# Reshaping a minibinder for a bacterial DUF4123 domain

An arginine sits on a loop of a bacterial DUF4123 domain-containing protein, offering a binder both a positive charge and a long stem to lean on. Nearby lie strands bearing greasy and polar side chains, and a second loop carrying a tyrosine. This is the site addressed by our 64-residue, three-helix minibinder.

Target sequence: MTYLISPAEPTALKIKLAPLVKQLQAQWQPIEIRPIDQLQRAYSLEWTILINQRRLEGLLERNGQSIVLDGQLSDCAQFALWLRALIDPQYQLFFYDQGYSADIELREGITATEIVHRFSRWQTSEFPVFQLPFSPPKDTRPPAMPPHGSQLPGVVAI

Starting binder: MDRLERYERIMERYAGLSPEGYELYLRFKALREEFFESGGNSEELSEELDVIYYDFLRVLRRNR

Predicted starting complex, target first:
Amino acid sequence: MTYLISPAEPTALKIKLAPLVKQLQAQWQPIEIRPIDQLQRAYSLEWTILINQRRLEGLLERNGQSIVLDGQLSDCAQFALWLRALIDPQYQLFFYDQGYSADIELREGITATEIVHRFSRWQTSEFPVFQLPFSPPKDTRPPAMPPHGSQLPGVVAI
Amino acid sequence: MDRLERYERIMERYAGLSPEGYELYLRFKALREEFFESGGNSEELSEELDVIYYDFLRVLRRNR
């Protein structure tokens, strides 16, 4: 499953490649780390670790704002907490699933159990599959303009 | 199911919530067409599509 660690908006935060590599190598063994030198690539770093005897793959976005994780939820949550501890707490960070079923702020003191519980499919998320999420004080709805899907090949959604 | 198709369906569902989200949805569709027309093997275009989708998720979070 794919998860995203990111601030909600662009910030002064920049996760720098060399310090991240140093911290990854110090914490996770065995590890495979590959810098991505081609500037046209959206990612600048790729790594693979074993955590709880399972593979976890990570990507650093070139702008230093975001990390993409691919692995088991509990392992990705554990990794996310390790990363949160390295980043100045003044920068808000969120943990998102790729399927847009939930997100959660990585606040100081949050636990892996709390993250896993938030993303459990037995628990209702703030982003329900059946309804649009609203916050009335922050509601910025554009005029109702249905997205046009005429260029889709008519593939059945799962 | 194709991940890019899944992303587009999610974006289509929520694109009406904000002008920024709607613009990202339109950019995604145009770039996905380019990606398909190029043979569907461009790692650069595939990654750019992921980034647009992740930007869309961030817009959804900001507008809560």

All structures and binding effects here were computed rather than measured, so they may be mistaken. Each candidate was built on and compared with the best design so far, called the template. Replacements always refer to binder residues.

## R13L, Y25W and R58W

The predicted effect of R13L, Y25W and R58W together was strongly affinity-reducing. In the template, R13 on helix 1 rested against target V129, while Y25 on helix 2 made no lasting contact. R58 on helix 3 hydrogen-bonded to target S6 and S66 and paired with target E61, chemistry that tryptophan cannot fully reproduce. The candidate had no reliable placement, and the blame could not be divided among its replacements.

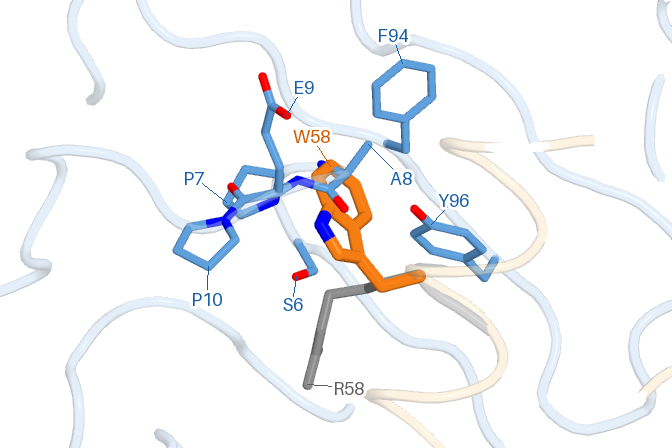
R58W overlaid on the earlier pose near target S6, A8 and Y96, with the old side chain gray, the new one orange and target residues blue. Only one of the repeated predictions is pictured each time, with dashes for its possible hydrogen bonds; the text counts only contacts that most of the models share.

## R64Q

Introducing R64Q decreased the binder's predicted affinity. The terminal arginine had formed salt bridges with target D103 and E126, despite lying near the positive target R118. With neutral glutamine, the binding geometry became uncertain. The attraction to the acids probably outweighed the repulsion.

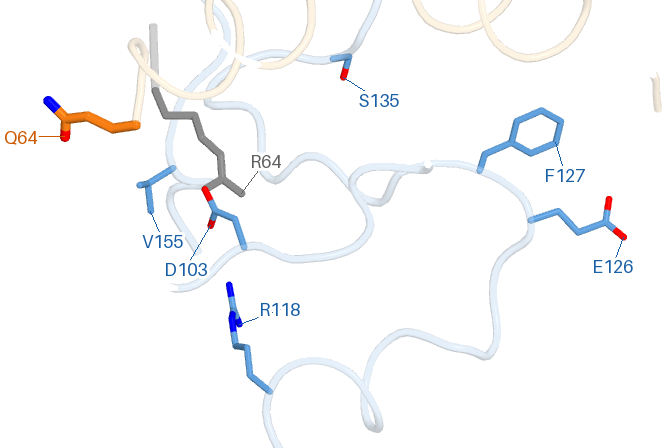
R64Q with target D103, R118 and E126.

## E47Y

With E47Y, the binder was expected to bind far more loosely. E47, on helix 3, had lain against target R41 and Y43, formed a salt bridge with R41 and hydrogen-bonded to the backbone of target A42. Tyrosine is bulkier and uncharged, so it probably suited this loop poorly. No dependable complex emerged.

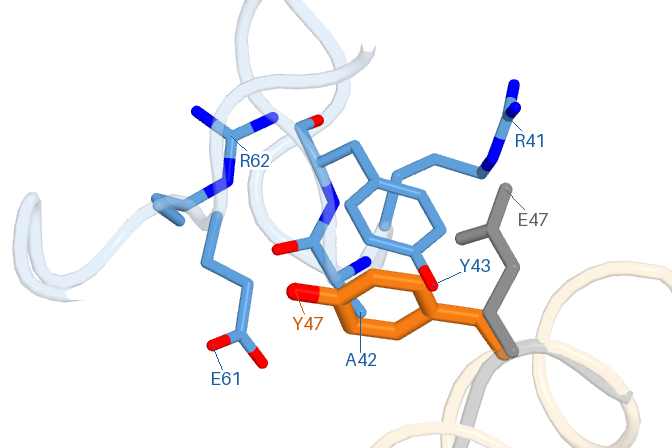
E47Y overlaid on the earlier pose, with target R41, A42 and Y43.

## Y54A

Y54A was predicted to be sharply affinity-reducing. The ring of Y54, midway along helix 3, had covered the hydrophobic strand residues L4 and V68 of the target. The alanine version could not be placed with confidence, plausibly because a methyl group left that patch unfilled.

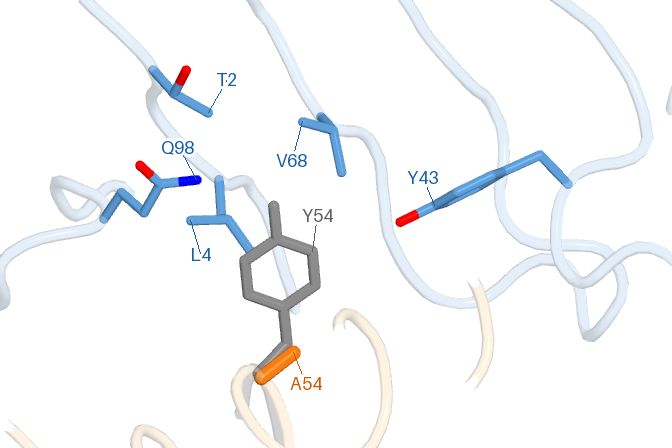
Y54A with target L4, Y43 and V68.

## R58V

Introducing R58V greatly decreased modelled affinity and left the pose unresolved. Valine has neither the reach nor the polar groups to replace arginine's bonds to target S6, S66 and E61. This single replacement suggested that losing R58 could have been enough to undermine the earlier R58W combination.

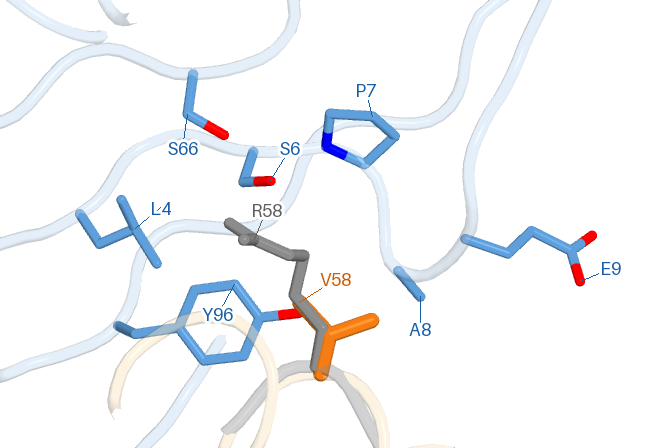
R58V overlaid on the earlier pose, with target S6, A8 and S66.

## I10F

Once I10F was in place, the binder was predicted to bind about as before. I10 on helix 1 had nestled against target G99 and Y100, whereas phenylalanine only grazed them in a shifted pose. The larger side chain offered no evident benefit, and the template kept I10.

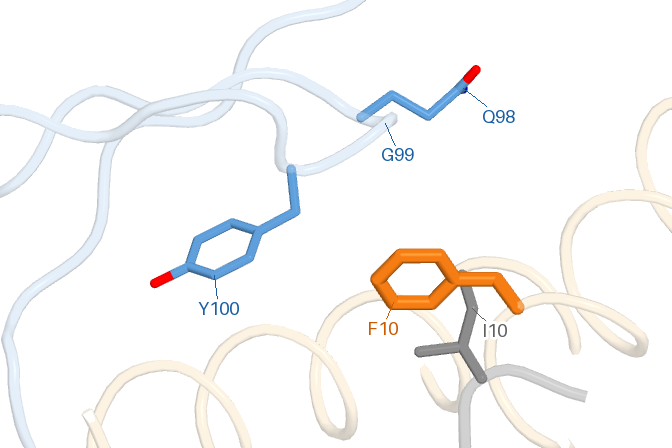
I10F with target Q98, G99 and Y100.

## E43I

E43I was computed to be affinity-enhancing. E43 on helix 3 had both leaned on target R41 and formed a salt bridge with it. Isoleucine kept only the packing, the pose moved, and binder R58 lost its salt bridge to target E61. A nonpolar partner may suit the arginine's stem, with binder E47 already meeting its charge. This candidate became the template.

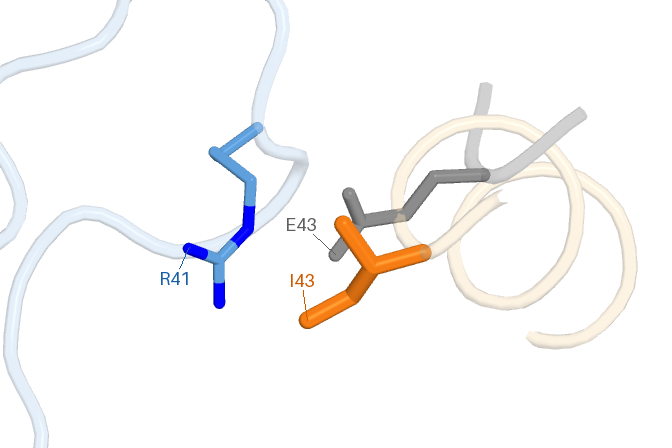
E43I beside target R41.

## D50T

Introducing D50T lowered predicted affinity. Both aspartate and threonine at this helix 3 position only brushed target Y43, so local contacts explained little. The binder shifted, however: R58 lost its hydrogen bond to target S6, R61 came away from target A8, and R62 lost its bond to the A8 backbone.

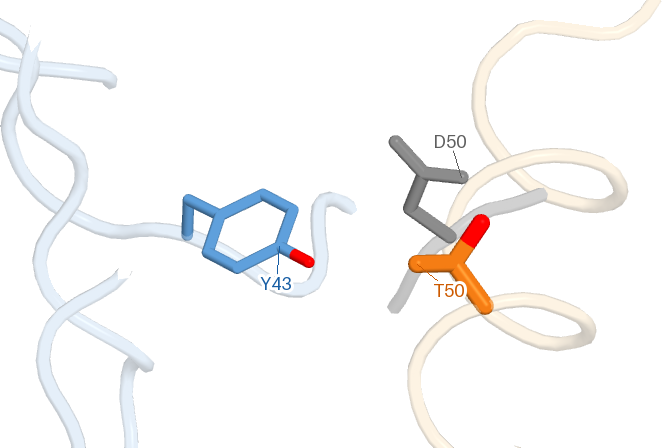
D50T beside target Y43.

## E47F

Carrying E47F, the binder was expected to hold the target much more loosely, and its position became uncertain. Phenylalanine supplies packing surface but cannot reproduce glutamate's salt bridge to target R41 or its hydrogen bond to the target A42 backbone.

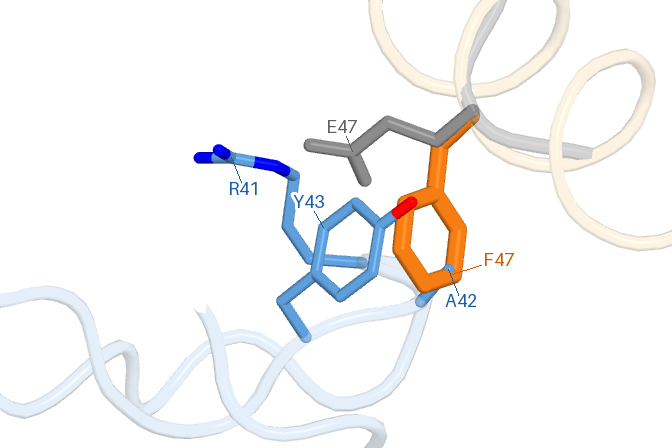
E47F overlaid on the earlier pose, with target R41, A42 and Y43.

## E47V

The prediction for E47V was also heavily affinity-reducing, with no trustworthy pose. Valine is small, so excess bulk could not account for every loss at this position. What tyrosine, phenylalanine and valine all lacked was the carboxylate that had engaged target R41 and A42.

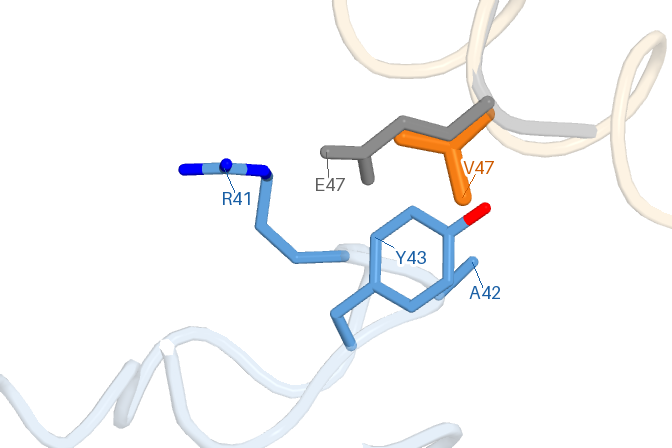
E47V overlaid on the earlier pose, with target R41, A42 and Y43.

## M1Y

Introducing M1Y reduced computed affinity. Neither residue at the binder's N-terminus touched the target consistently. In the altered pose, binder R58 and R62 lost hydrogen bonds to target S6 and A8, respectively, and binder R61 left target Y96. Why this distant replacement had that effect was unclear.

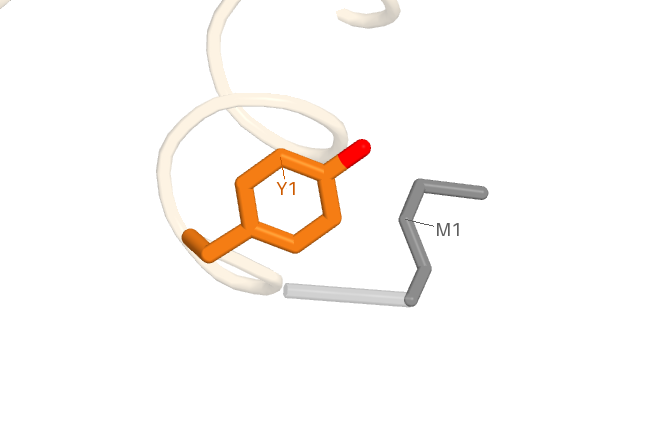
M1Y with the old binder overlaid on the new pose and no target residue close enough to draw.

## D2I, E47A and R58E

With D2I, E47A and R58E, the binder was predicted to bind far more loosely, and no convincing arrangement was found. D2, near the N-terminus, had made no regular contact. E47A removed the acid facing target R41, while R58E reversed the charge of the residue bonded to target S6 and S66. Either could have hurt, but this candidate did not separate them.

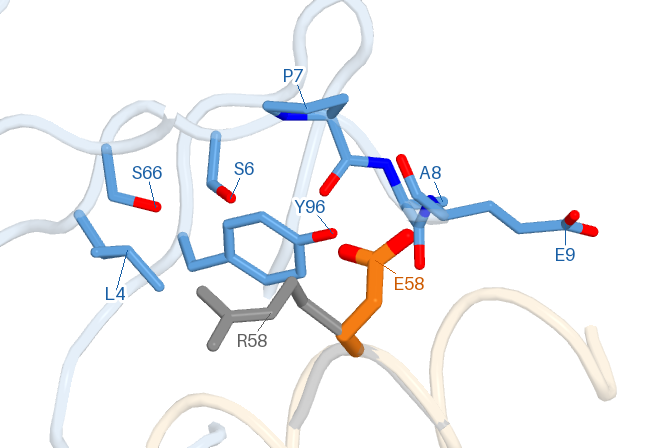
R58E overlaid on the earlier pose, with target S6, A8 and S66.

## V51I

V51I came out as affinity-enhancing in the prediction. Valine on helix 3 had scarcely reached target A42 and E61. Isoleucine settled against both, and against target Y43, as the pose adjusted. Its extra carbon probably filled a small gap. The new template carried E43I and V51I.

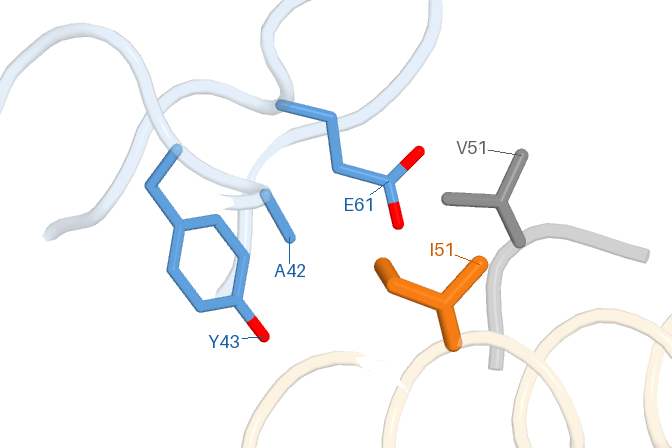
V51I with target A42, Y43 and E61.

## L60W

Introducing L60W greatly decreased predicted affinity. Tryptophan still lay against target Y100, as leucine had near the end of helix 3. But the binder moved, costing R58 its hydrogen bond to target S66 and R61 its packing on target A8. The larger ring may have levered the helix out of position.

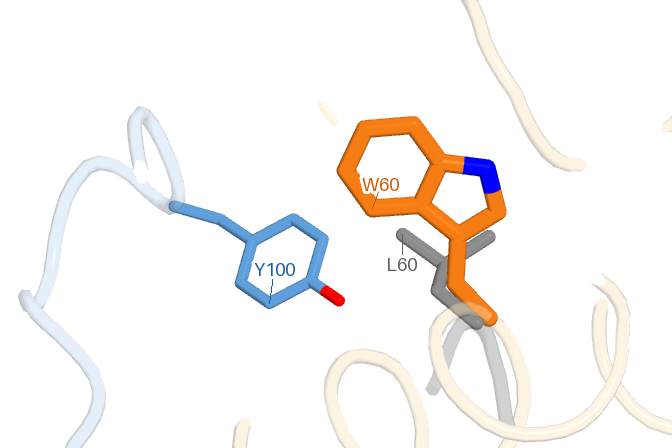
L60W beside target Y100, with the old binder overlaid on the new pose.

## R13H

Once R13H was made, the binder was expected to bind more loosely. In this template R13 only skimmed target E126, and the shorter histidine made no persistent contact. As the pose changed, binder R58 regained its salt bridge to target E61, and binder R61 bonded to the backbone of target P7 and A8. Those gains apparently did not offset binder I10 leaving target G99 and binder R58 leaving target S6 and A8.

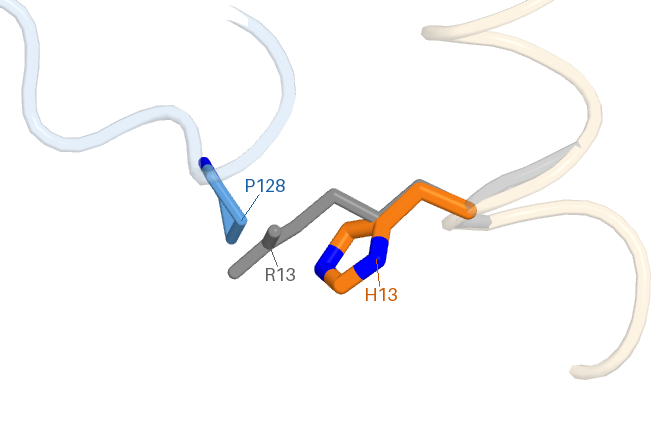
R13H near target P128, with the old binder overlaid on the new pose.

## Y7F, E48K and Y54F

Together, Y7F, E48K and Y54F were predicted to be affinity-enhancing. On helix 1, Y7 had packed against and hydrogen-bonded to target Q98, which F7 hardly reached. Position 48 on helix 3 had no stable contact either way, and F54 preserved the packing on target L4 and V68.

In the adjusted pose, binder D50 gained a hydrogen bond to target Y43, and binder R64 no longer sat near the like charge of target R118. No single replacement could be credited, and all three entered the template.

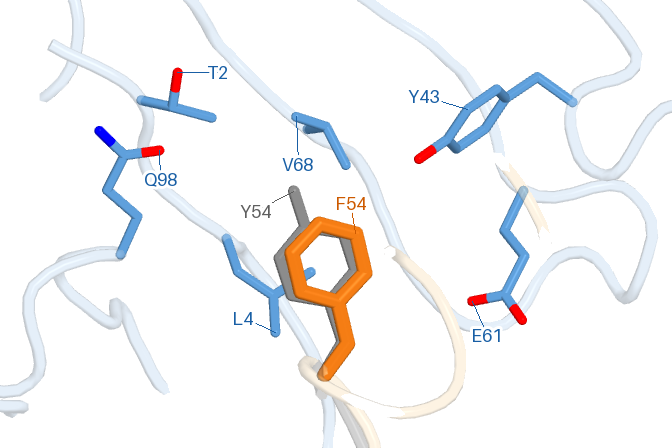
Y54F with target L4, Y43, V68 and Q98.

## V59A

Introducing V59A left modelled affinity essentially unchanged. Neither side chain at this helix 3 position engaged the target steadily, which may explain the tolerance, although a shift brought binder R64 back near target R118. The template kept V59.

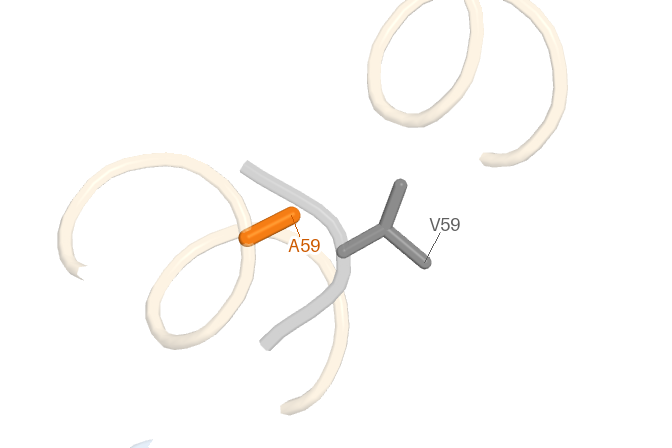
V59A, with no target residue close enough to draw.

## E44V

With E44V, the binder was expected to bind much as before. E44 on helix 3 had touched and hydrogen-bonded to target Q40, and valine retained only the packing in a shifted pose. That hydrogen bond seemed dispensable, but the replacement was not carried forward.

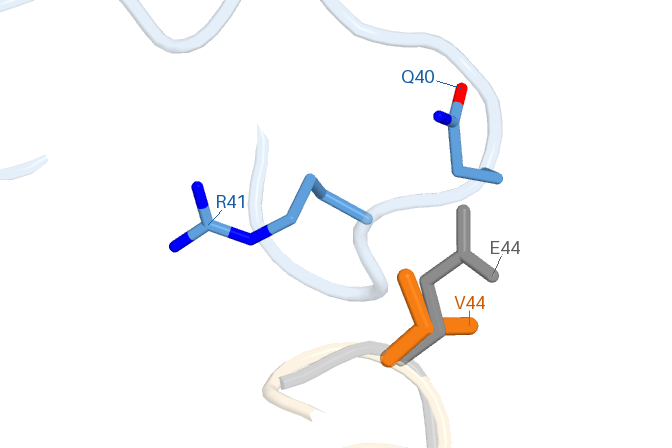
E44V with target Q40 and R41, with the old binder overlaid on the new pose.

## R6K, S38L and F54H

The combination of R6K, S38L and F54H was predicted to be roughly affinity-neutral. K6 on helix 1 lost arginine's faint contact with target Q98, and position 38 on helix 2 remained unengaged. H54 stayed against target L4 but traded packing on target V68 for hydrogen bonds to target E61 and Q98. The pose shifted, returning binder R64 to the vicinity of target R118. Gains and losses may have cancelled, and the template stayed as it was.

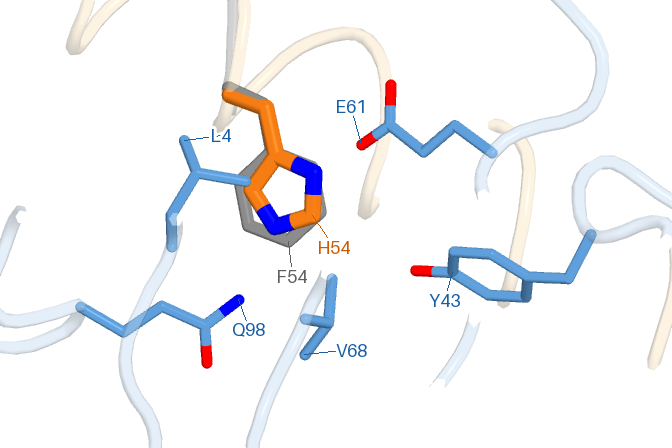
F54H with target L4, E61, V68 and Q98.

## What this target wants from a binder

The best design carried Y7F, E43I, E48K, V51I and Y54F. Its predicted binding was far better than that of the starting binder, with a confidently modelled interface.

Final binder: MDRLERFERIMERYAGLSPEGYELYLRFKALREEFFESGGNSIELSEKLDIIYFDFLRVLRRNR

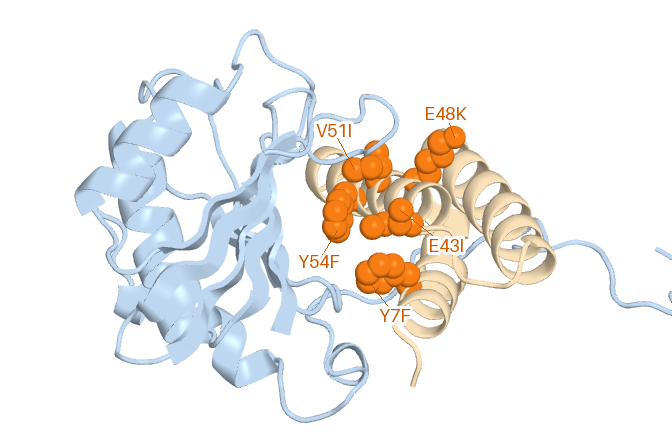
The final complex, with the target pale blue, the binder pale orange and side chains that differ from the start shown as orange spheres.

The predictions favor an interface carried mainly by helix 3. At the target's R41 loop, they call for glutamate at binder position 47, flanked by isoleucines at 43 and 51, with aspartate at 50 facing target Y43. Position 54 appears to need a ring over target L4: tyrosine, phenylalanine and histidine all featured in well-placed designs.

Farther along, they favor arginine at 58 for target S6, arginine at 64 for target D103, and leucine at 60 against target Y100. Binder Y14, Y53, L57, R61 and R62 also contacted the target, but were never varied.

The computed results argue against uncharged replacements at 47, 58 or 64, against shrinking 54 to alanine, and against tryptophan at 60. They favor modest nonpolar packing around polar anchors that are left intact.